# Mutating a nanobody against a bulb-type lectin domain

The target is a bulb-type lectin domain-containing protein from Pseudonocardiales, possibly just one domain of it.

Target sequence: MSDTVQSPGSLSGDQRIDSPDGQYHFGVLPDGNLAVGGPNGAEWDADIHDAPGARLDVQADGNLVLYKADGGVRWASNTSGVNAKLVMQDDRNIVLYNGDGAVLWSPNSYNK

Starting nanobody, numbered sequentially like the target: EVQLVESGGGLVQAGGSLRLSCVASGITLGTHFMAWYRQPPGNERDWVATIIGSSTSYADSVKGRFTVSRDNAKNTLYLQMNSLEPEDTATYYCWDFDQAIWGQGTLVTVSS

Predicted complex (target, then binder):
Amino acid sequence: MSDTVQSPGSLSGDQRIDSPDGQYHFGVLPDGNLAVGGPNGAEWDADIHDAPGARLDVQADGNLVLYKADGGVRWASNTSGVNAKLVMQDDRNIVLYNGDGAVLWSPNSYNK
Amino acid sequence: EVQLVESGGGLVQAGGSLRLSCVASGITLGTHFMAWYRQPPGNERDWVATIIGSSTSYADSVKGRFTVSRDNAKNTLYLQMNSLEPEDTATYYCWDFDQAIWGQGTLVTVSS
């Protein structure tokens, strides 16, 4: 199991990434929600329920974008970077890193 | 080892009701992210409803008519389907995001 989506890349409805120890996983749910699950079930979600069939893109420009099935944007991190990657970590965090290792986005920023 | 088994499908007249069950074995469902999908004859699998913990969401075509719920004492996910229409005819599947598994399906036929 991969723990990473390297730019350019995407996750869609039946795909997920797993933390290296296998305890946590991140994916896009069928209603368009973004979610982290763990050994006890749900750990975090974005509370998005109105974008069925959505795809989450880790774009070459360093933006993380949730596209609706019709191509419209439902949500974006609004970040910039080079060689960005989205990483599911053993500490339960889902993090978008720039290629140089700087954090571009994490759920704490999303919840603000 | 881990299985989801749907049941409760059958033939019902339009306007009728059915309750589908999805019994899990080999795992404890807890607060797992789960969903119901359906596959109409000759068509692709469509999302119906999602449950995350106690939060639920529904496809527009079933809102107000279908209710998803979970009984952790029975390790079972339910779909209550009311006011059934011929367009609801499909094989219904449950899905567990945290386990990345599908059930084998239960056929619902709604006659006019």
């Amino acid at each position: 199991m991969s723990d990473t989506v390297q730019s350019p890349g995407s996750l869609s409805g039946d795909q997920r990434i797993d933390s290296p120890d296998g305890q946590y996983h991140f994916g896009v749910l069928p209603d368009g929600n973004l979610a982290v699950g763990g050994p006890n079930g749900a750990e975090w979600d974005a509370d998005i329920h109105d974008a069925p069939g959505a795809r989450l893109d880790v774009q070459a420009d360093g933006n993380l974008v949730l596209y609706k099935a019709d191509g419209g944007v439902r949500w974006a991190s609004n970040t910039s970077g080079v060689n960005a990657k989205l990483v599911m970590q053993d500490d339960r965090n889902i993090v978008l890193y720039n290629g140089d290792g700087a954090v571009l986005w994490s759920p704490n920023s999303y919840n603000k | 080892e881990v299985q989801l088994v749907e049941s409760g499908g059958g033939l019902v007249q339009a306007g009728g009701s059915l309750r589908l069950s999805c019994v899990a074995s080999g795992i404890t469902l807890g607060t797992h992210f789960m969903a119901w999908y359906r596959q109409p004859p000759g068509n692709e699998r469509d999302w119906v409803a999602t449950i995350i913990g106690s939060s639920t969401s529904y496809a527009d075509s079933v809102k107000g008519r279908f209710t998803v719920s979970r009984d952790n004492a029975k390790n079972t996910l339910y779909l209550q389907m009311n006011s059934l229409e011929p367009e609801d005819t499909a094989t219904y599947y449950c899905w567990d995001f945290d386990q990345a598994i599908w059930g084998q399906g239960t056929l619902v036929t709604v006659s006019s």

All structures and effects on binding here are computed from predictions of the interface, and none is measured.

Variant 1. Computed for p.Thr50Lys: weaker binding to the target. Thr50, in CDR2, rests against the target's loop residue Asp31. A lysine might seem a natural partner for that acid, but the variant cannot be placed on the target with any confidence. Perhaps there is too little room for so long a side chain. The starting design remains the running best.

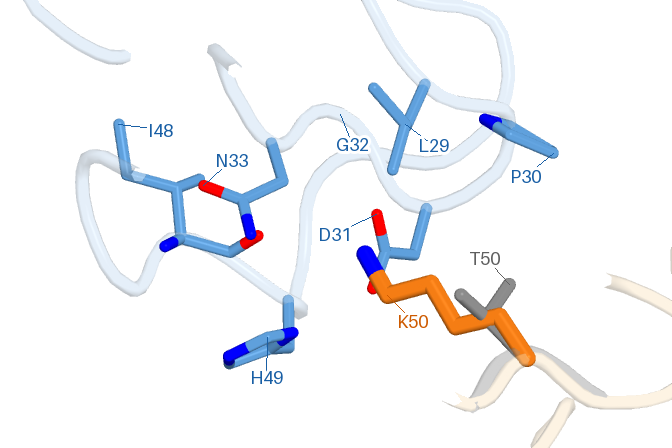
p.Thr50Lys near target Pro30 and Asp31, with the variant laid onto the earlier pose, the old side chain gray, the new one orange and target residues blue. Each close-up shows one of several predicted models, with close polar atoms joined by dashes; the text goes by what most predictions agree on, which may be fewer bonds.

Variant 2. Against the target, p.Ala35Glu/p.Asp98Thr makes for a worse predicted binder. Ala35 in CDR1 only grazes target Pro30, while Asp98 in CDR3 hydrogen-bonds to target His25 and, through backbone, to target Arg16. No reliable pose emerges for the pair, which is dropped. Crowding a charge against the proline could be responsible, as could disturbing the His25 bond.

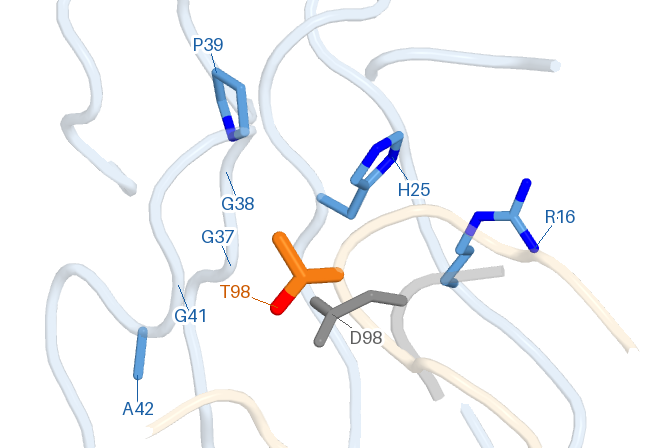
p.Asp98Thr, with target Arg16, His25 and Gly37.

Variant 3. For binding to the target, p.Phe33Trp/p.Ser57Arg is predicted to be about neutral. Phe33 in CDR1 lies on the target's strand residues Leu29, Ala35, Val36 and Ala42; tryptophan covers Leu29, Ala35 and Gly37. In CDR2, Ser57 hydrogen-bonds to target Asp31, whereas arginine forms salt bridges with target Asp45 and Asp47. The pose shifts, and the binder's Thr31 loses its bonds to the target backbone. Gains and losses appear to cancel, and neither mutation is kept.

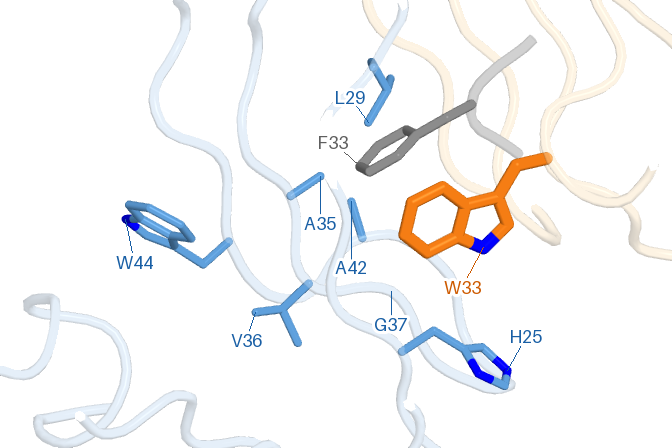
p.Phe33Trp, with target Leu29, Ala35, Val36, Gly37 and Ala42.

Variant 4. One would expect the p.Phe33Asp/p.Ser54Gly variant to bind much more weakly than the running best. It yields no dependable pose and is discarded. Ser54 in CDR2 has no consistent contact to lose, so suspicion falls on replacing the Phe33 ring with a carboxylate over a nonpolar patch, although glycine could also loosen CDR2.

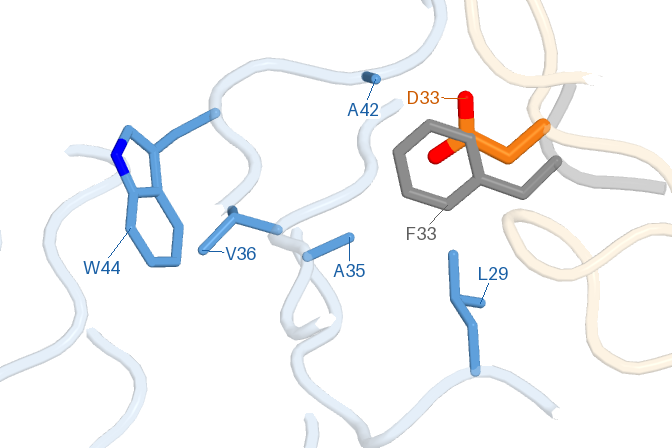
p.Phe33Asp, with target Leu29, Ala35, Val36 and Ala42.

Variant 5. For p.Asp98Trp, the computational call is essentially no difference. Tryptophan keeps the backbone hydrogen bond to target Arg16 and lies against target His25 and Gly37. It gives up the aspartate's hydrogen bond to His25, and the binder's Phe97 also loses touch with that histidine. Position 98 thus seems to need no negative charge, but bulk earns nothing, so Asp98 stays.

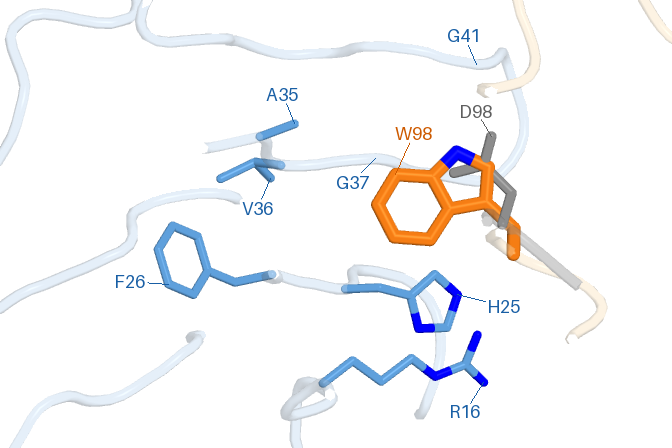
p.Asp98Trp, with target Arg16, His25 and Gly37.

Variant 6. Computed for p.Thr31Asn/p.Ala100Asp: tighter binding to the target. In CDR1, Thr31 hydrogen-bonds to the backbone of target Asn40 and Ala42, whereas asparagine only brushes that stretch. In CDR3, Ala100 hardly reaches target Arg16, but aspartate settles against it, and the binder's Asp98 gains a backbone hydrogen bond to target His25. An acid beside the arginine is a plausible source of the gain, though the two effects cannot be separated. Both mutations enter the running best.

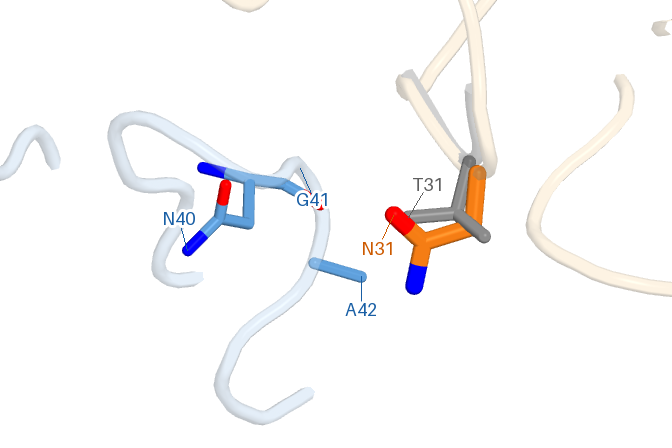
p.Thr31Asn, with target Asn40, Gly41 and Ala42.

Variant 7. Against the target, p.Ser55Thr makes for a better predicted binder. Ser55 in CDR2 makes no lasting contact, while threonine meets the target's loop residue His49. The added methyl group probably supplies a little packing surface without sacrificing the hydroxyl. This gain belongs to a single mutation, and Thr55 is carried forward.

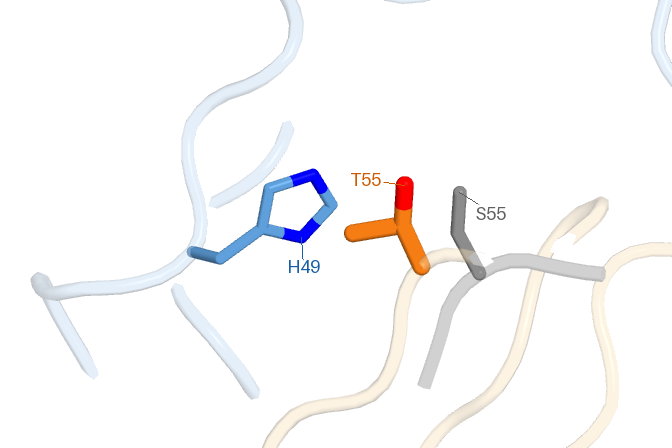
p.Ser55Thr, with target His49.

Variant 8. For binding to the target, p.Leu29Phe/p.Phe33Asp is predicted to be severely detrimental. The binder's Leu29, in CDR1, does not regularly touch the target, while Phe33 sits on the target's own Leu29. As in variant 4, a design with Asp33 finds no convincing pose, which strengthens the case against an acid here. The new phenylalanine may also distort CDR1. Neither is retained.

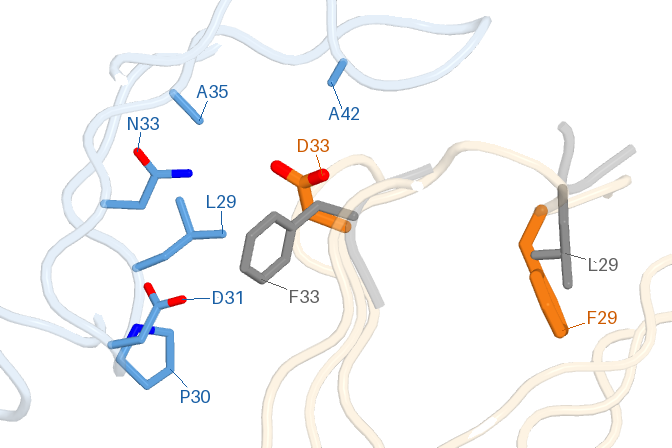
p.Leu29Phe/p.Phe33Asp, with target Leu29, Ala35 and Ala42.

Variant 9. One would expect the p.Phe33Gly/p.Phe97Arg variant to bind far more weakly than the running best. Phe97 in CDR3 spreads over the target's strand residues His25, Gly27, Leu29 and Ala35, sharing Leu29 with Phe33. Removing one ring and turning the other into a cation presumably strips this patch of its hydrophobic cover. The pose becomes uncertain, and both phenylalanines stay.

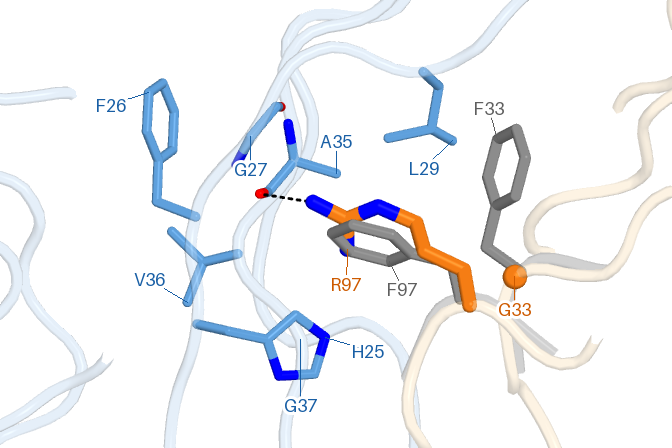
p.Phe33Gly/p.Phe97Arg, with target His25, Gly27, Leu29 and Ala35.

Variant 10. For p.Phe97His/p.Asp100Pro, the computational call is much worse. His97 makes a backbone hydrogen bond to target Arg16, but of the surface phenylalanine covered it holds only Leu29. Asp100 forms a salt bridge with Arg16 in the running best, while proline scarcely touches it. Reduced packing, the lost charge pair and a constrained CDR3 backbone could all contribute. The pair is set aside.

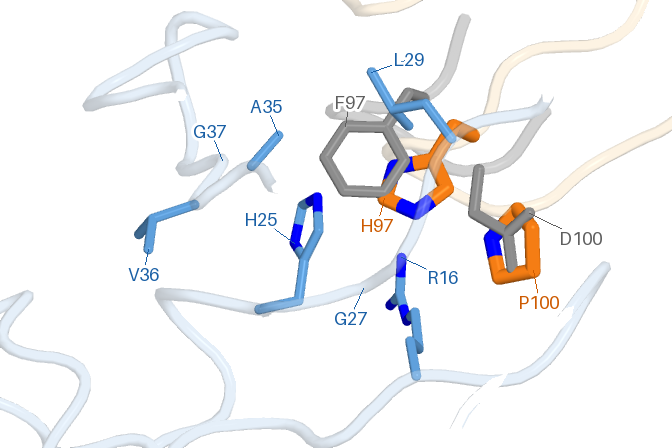
p.Phe97His/p.Asp100Pro, with target Arg16, His25 and Leu29.

Variant 11. Computed for p.Phe97Tyr/p.Asp100Phe: weaker binding to the target. Tyr97 stays on target His25 and Leu29 and gains hydrogen bonds involving Arg16 and the Gly27 backbone, but no longer lies against Gly27 or Ala35. Phe100 leans on Arg16 without a charge to pair with it. The new bonds apparently do not repay these losses, and the running best is unchanged.

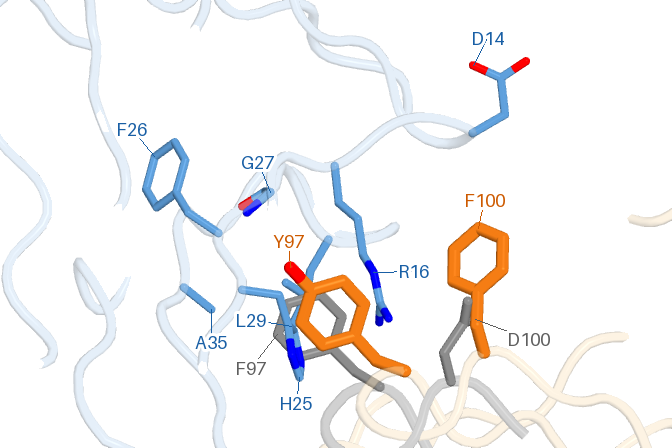
p.Phe97Tyr/p.Asp100Phe, with target Arg16, His25, Gly27 and Leu29.

Variant 12. Against the target, p.Asp98Glu/p.Asp100Tyr makes for a far worse predicted binder. The longer Glu98 hydrogen-bonds to target His25 and Arg16 but leaves Gly37 and Gly41, where aspartate rested. Tyr100 spreads over target Asp14, Gln15 and Arg16 and bonds to the Gln15 backbone, forfeiting the salt bridge. The binder's His32, Thr55 and Ser57 also lose packing, so local gains may come at the expense of the wider fit. Both aspartates remain.

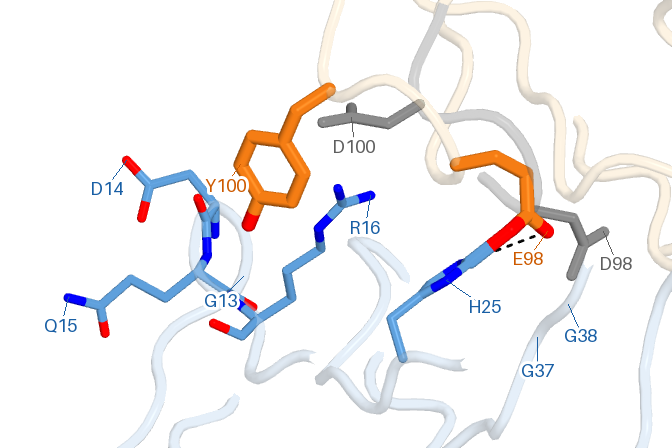
p.Asp98Glu/p.Asp100Tyr, with target Asp14, Gln15, Arg16 and His25.

Variant 13. For binding to the target, p.Ser57His/p.Asp100Glu is predicted to be detrimental. Glu100 preserves the salt bridge to target Arg16, so that bridge alone is not enough. His57 abandons the serine's hydrogen bond to target Asp31 for one to target His49, and the binder's Thr55 loses its contact with His49. Competition for that histidine is one possible explanation, though the longer glutamate may share the blame. Neither mutation goes forward.

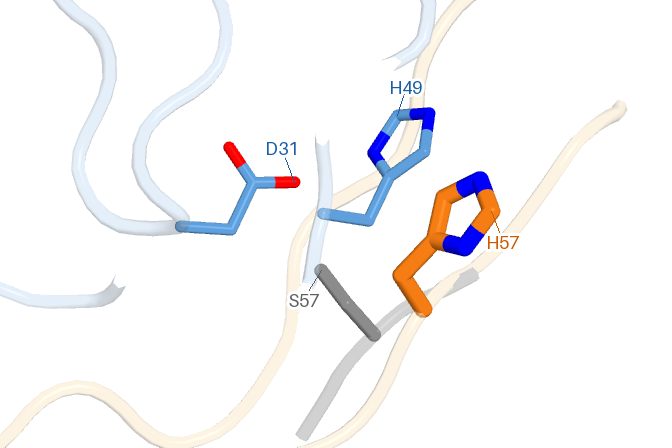
p.Ser57His, with target Asp31 and His49.

Variant 14. One would expect the p.Phe33Arg/p.Phe97Tyr variant to bind much more weakly than the running best. Both rings that cover target Leu29 are altered, and no trustworthy pose results. Tyr97 still allowed a pose in variant 11, which points tentatively to the charge at position 33. This pair is also dropped.

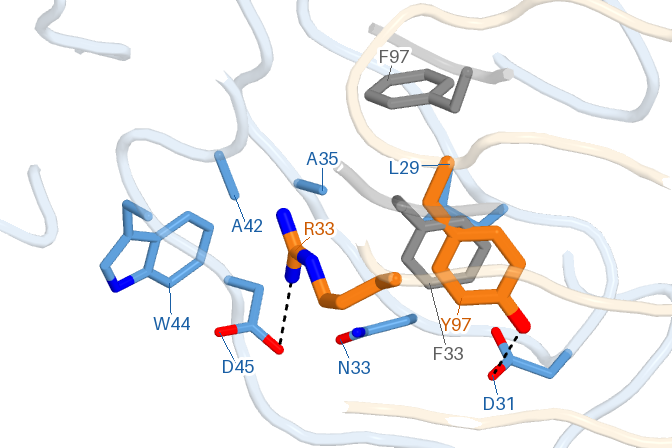
p.Phe33Arg/p.Phe97Tyr, with target Leu29, Ala35, Ala42 and Asp45.

Variant 15. For p.Asn31Tyr/p.Thr55Ser, the computational call is far worse. The variant has no well-defined pose and is not kept. Returning to Ser55 undoes the mutation that reached target His49, yet earlier designs docked with serine there. The larger problem may therefore be Tyr31, a bulky ring where asparagine just skims target Asn40, Gly41 and Ala42.

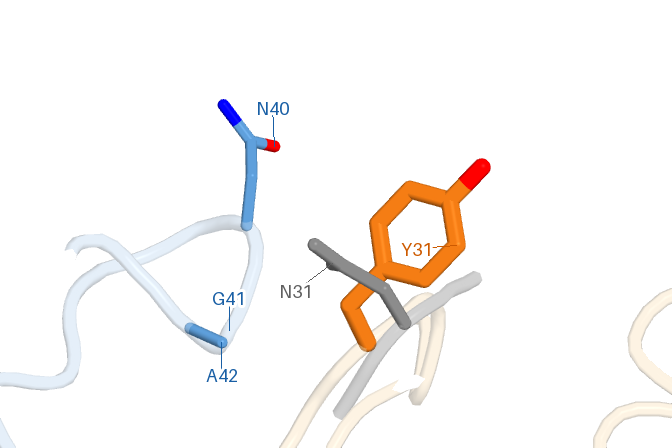
p.Asn31Tyr, with target Asn40, Gly41 and Ala42.

Variant 16. Computed for p.His32Tyr/p.Asp98Asn: tighter binding to the target. His32 in CDR1 touches only target Gly41; tyrosine lies along Asn40 and Gly41 and hydrogen-bonds to the Pro39 backbone. Asn98 stays against target Gly37 and Gly41, swaps the backbone bond to His25 for one to Arg16, and adds bonds to the backbone of Gly38 and Gly41. Unlike a carboxylate, its amide can donate to carbonyls, which should suit this exposed, glycine-rich loop. Although the binder's Asp100 loses its packing against Arg16, the pair joins the running best, with the credit undivided.

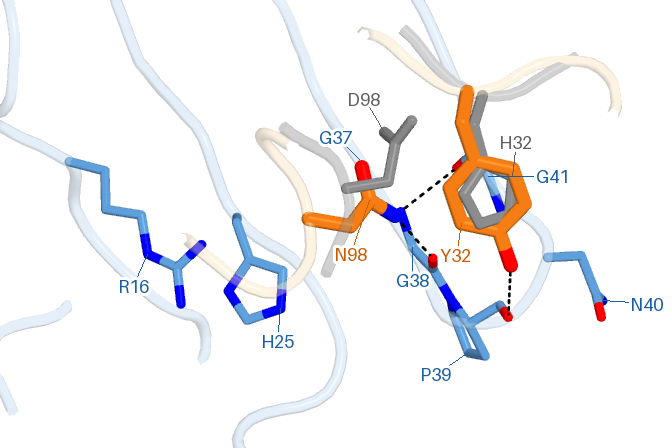
p.His32Tyr/p.Asp98Asn, with target Gly37, Gly38, Pro39, Asn40 and Gly41.

Variant 17. Against the target, p.Phe33Ile makes for a roughly unchanged predicted binder. Phe33 now touches target Leu29, Ala35, Ala42 and Asp45, and isoleucine retains Leu29 and Ala42. The binder's Ile52 picks up Asp45, while its Thr50, Trp95 and Phe97 shed some packing. Hydrophobic bulk seems to matter more here than aromaticity. With no gain, Phe33 stays.

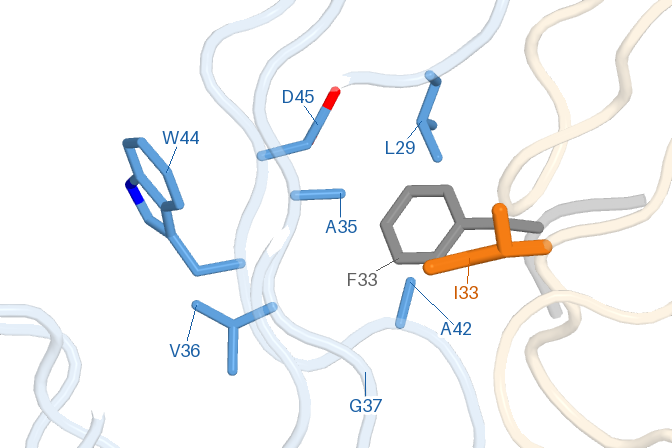
p.Phe33Ile, with target Leu29, Ala35, Ala42 and Asp45.

The best design overall is variant 16, carrying p.Thr31Asn/p.His32Tyr/p.Ser55Thr/p.Asp98Asn/p.Ala100Asp. Its interface is modelled with confidence, and it is predicted to bind far better than the starting nanobody.

Final sequence: EVQLVESGGGLVQAGGSLRLSCVASGITLGNYFMAWYRQPPGNERDWVATIIGSTTSYADSVKGRFTVSRDNAKNTLYLQMNSLEPEDTATYYCWDFNQDIWGQGTLVTVSS

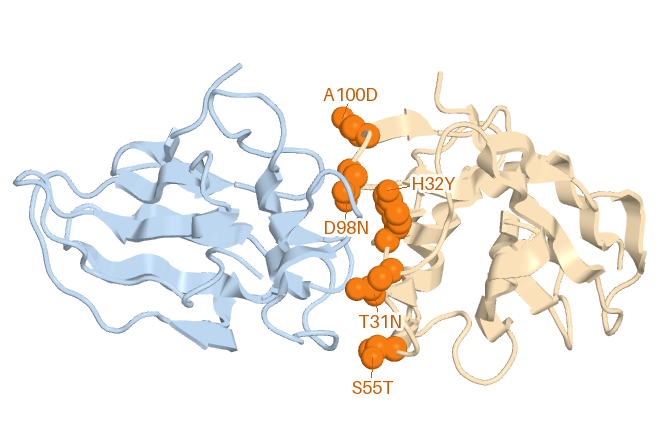
The whole final complex, with the target pale blue, the binder pale orange and side chains that differ from the start as orange spheres.

The predictions favor a hydrophobic center over the target's Leu29 and Ala35, supplied by the binder's Phe33 and Phe97 with Trp95 alongside. Position 33 accepts isoleucine, and tryptophan in a shifted pose, while every variant with a charge or glycine there fares badly. No replacement for Phe97 does as well, though each came with a second mutation. The framework residues Tyr37 and Trp47, never mutated, cover target Pro30.

Around that center, the predictions favor polar side chains that fit closely. Tyr32 and Asn98 hydrogen-bond to the backbone of the target's Gly38–Gly41 loop, and the compact Asn31 pairs backbone to backbone with target Ala42. Small hydroxyl residues suit CDR2, with Thr50 and Ser57 at target Asp31 and Thr55 at target His49. Aspartate is the preferred choice at position 100, near target Arg16, although it is not a firm contact in the final model. The things to avoid are charge over the nonpolar patch, lysine at 50, probably a large ring at 31, and longer side chains that win local contacts while loosening the rest of the interface.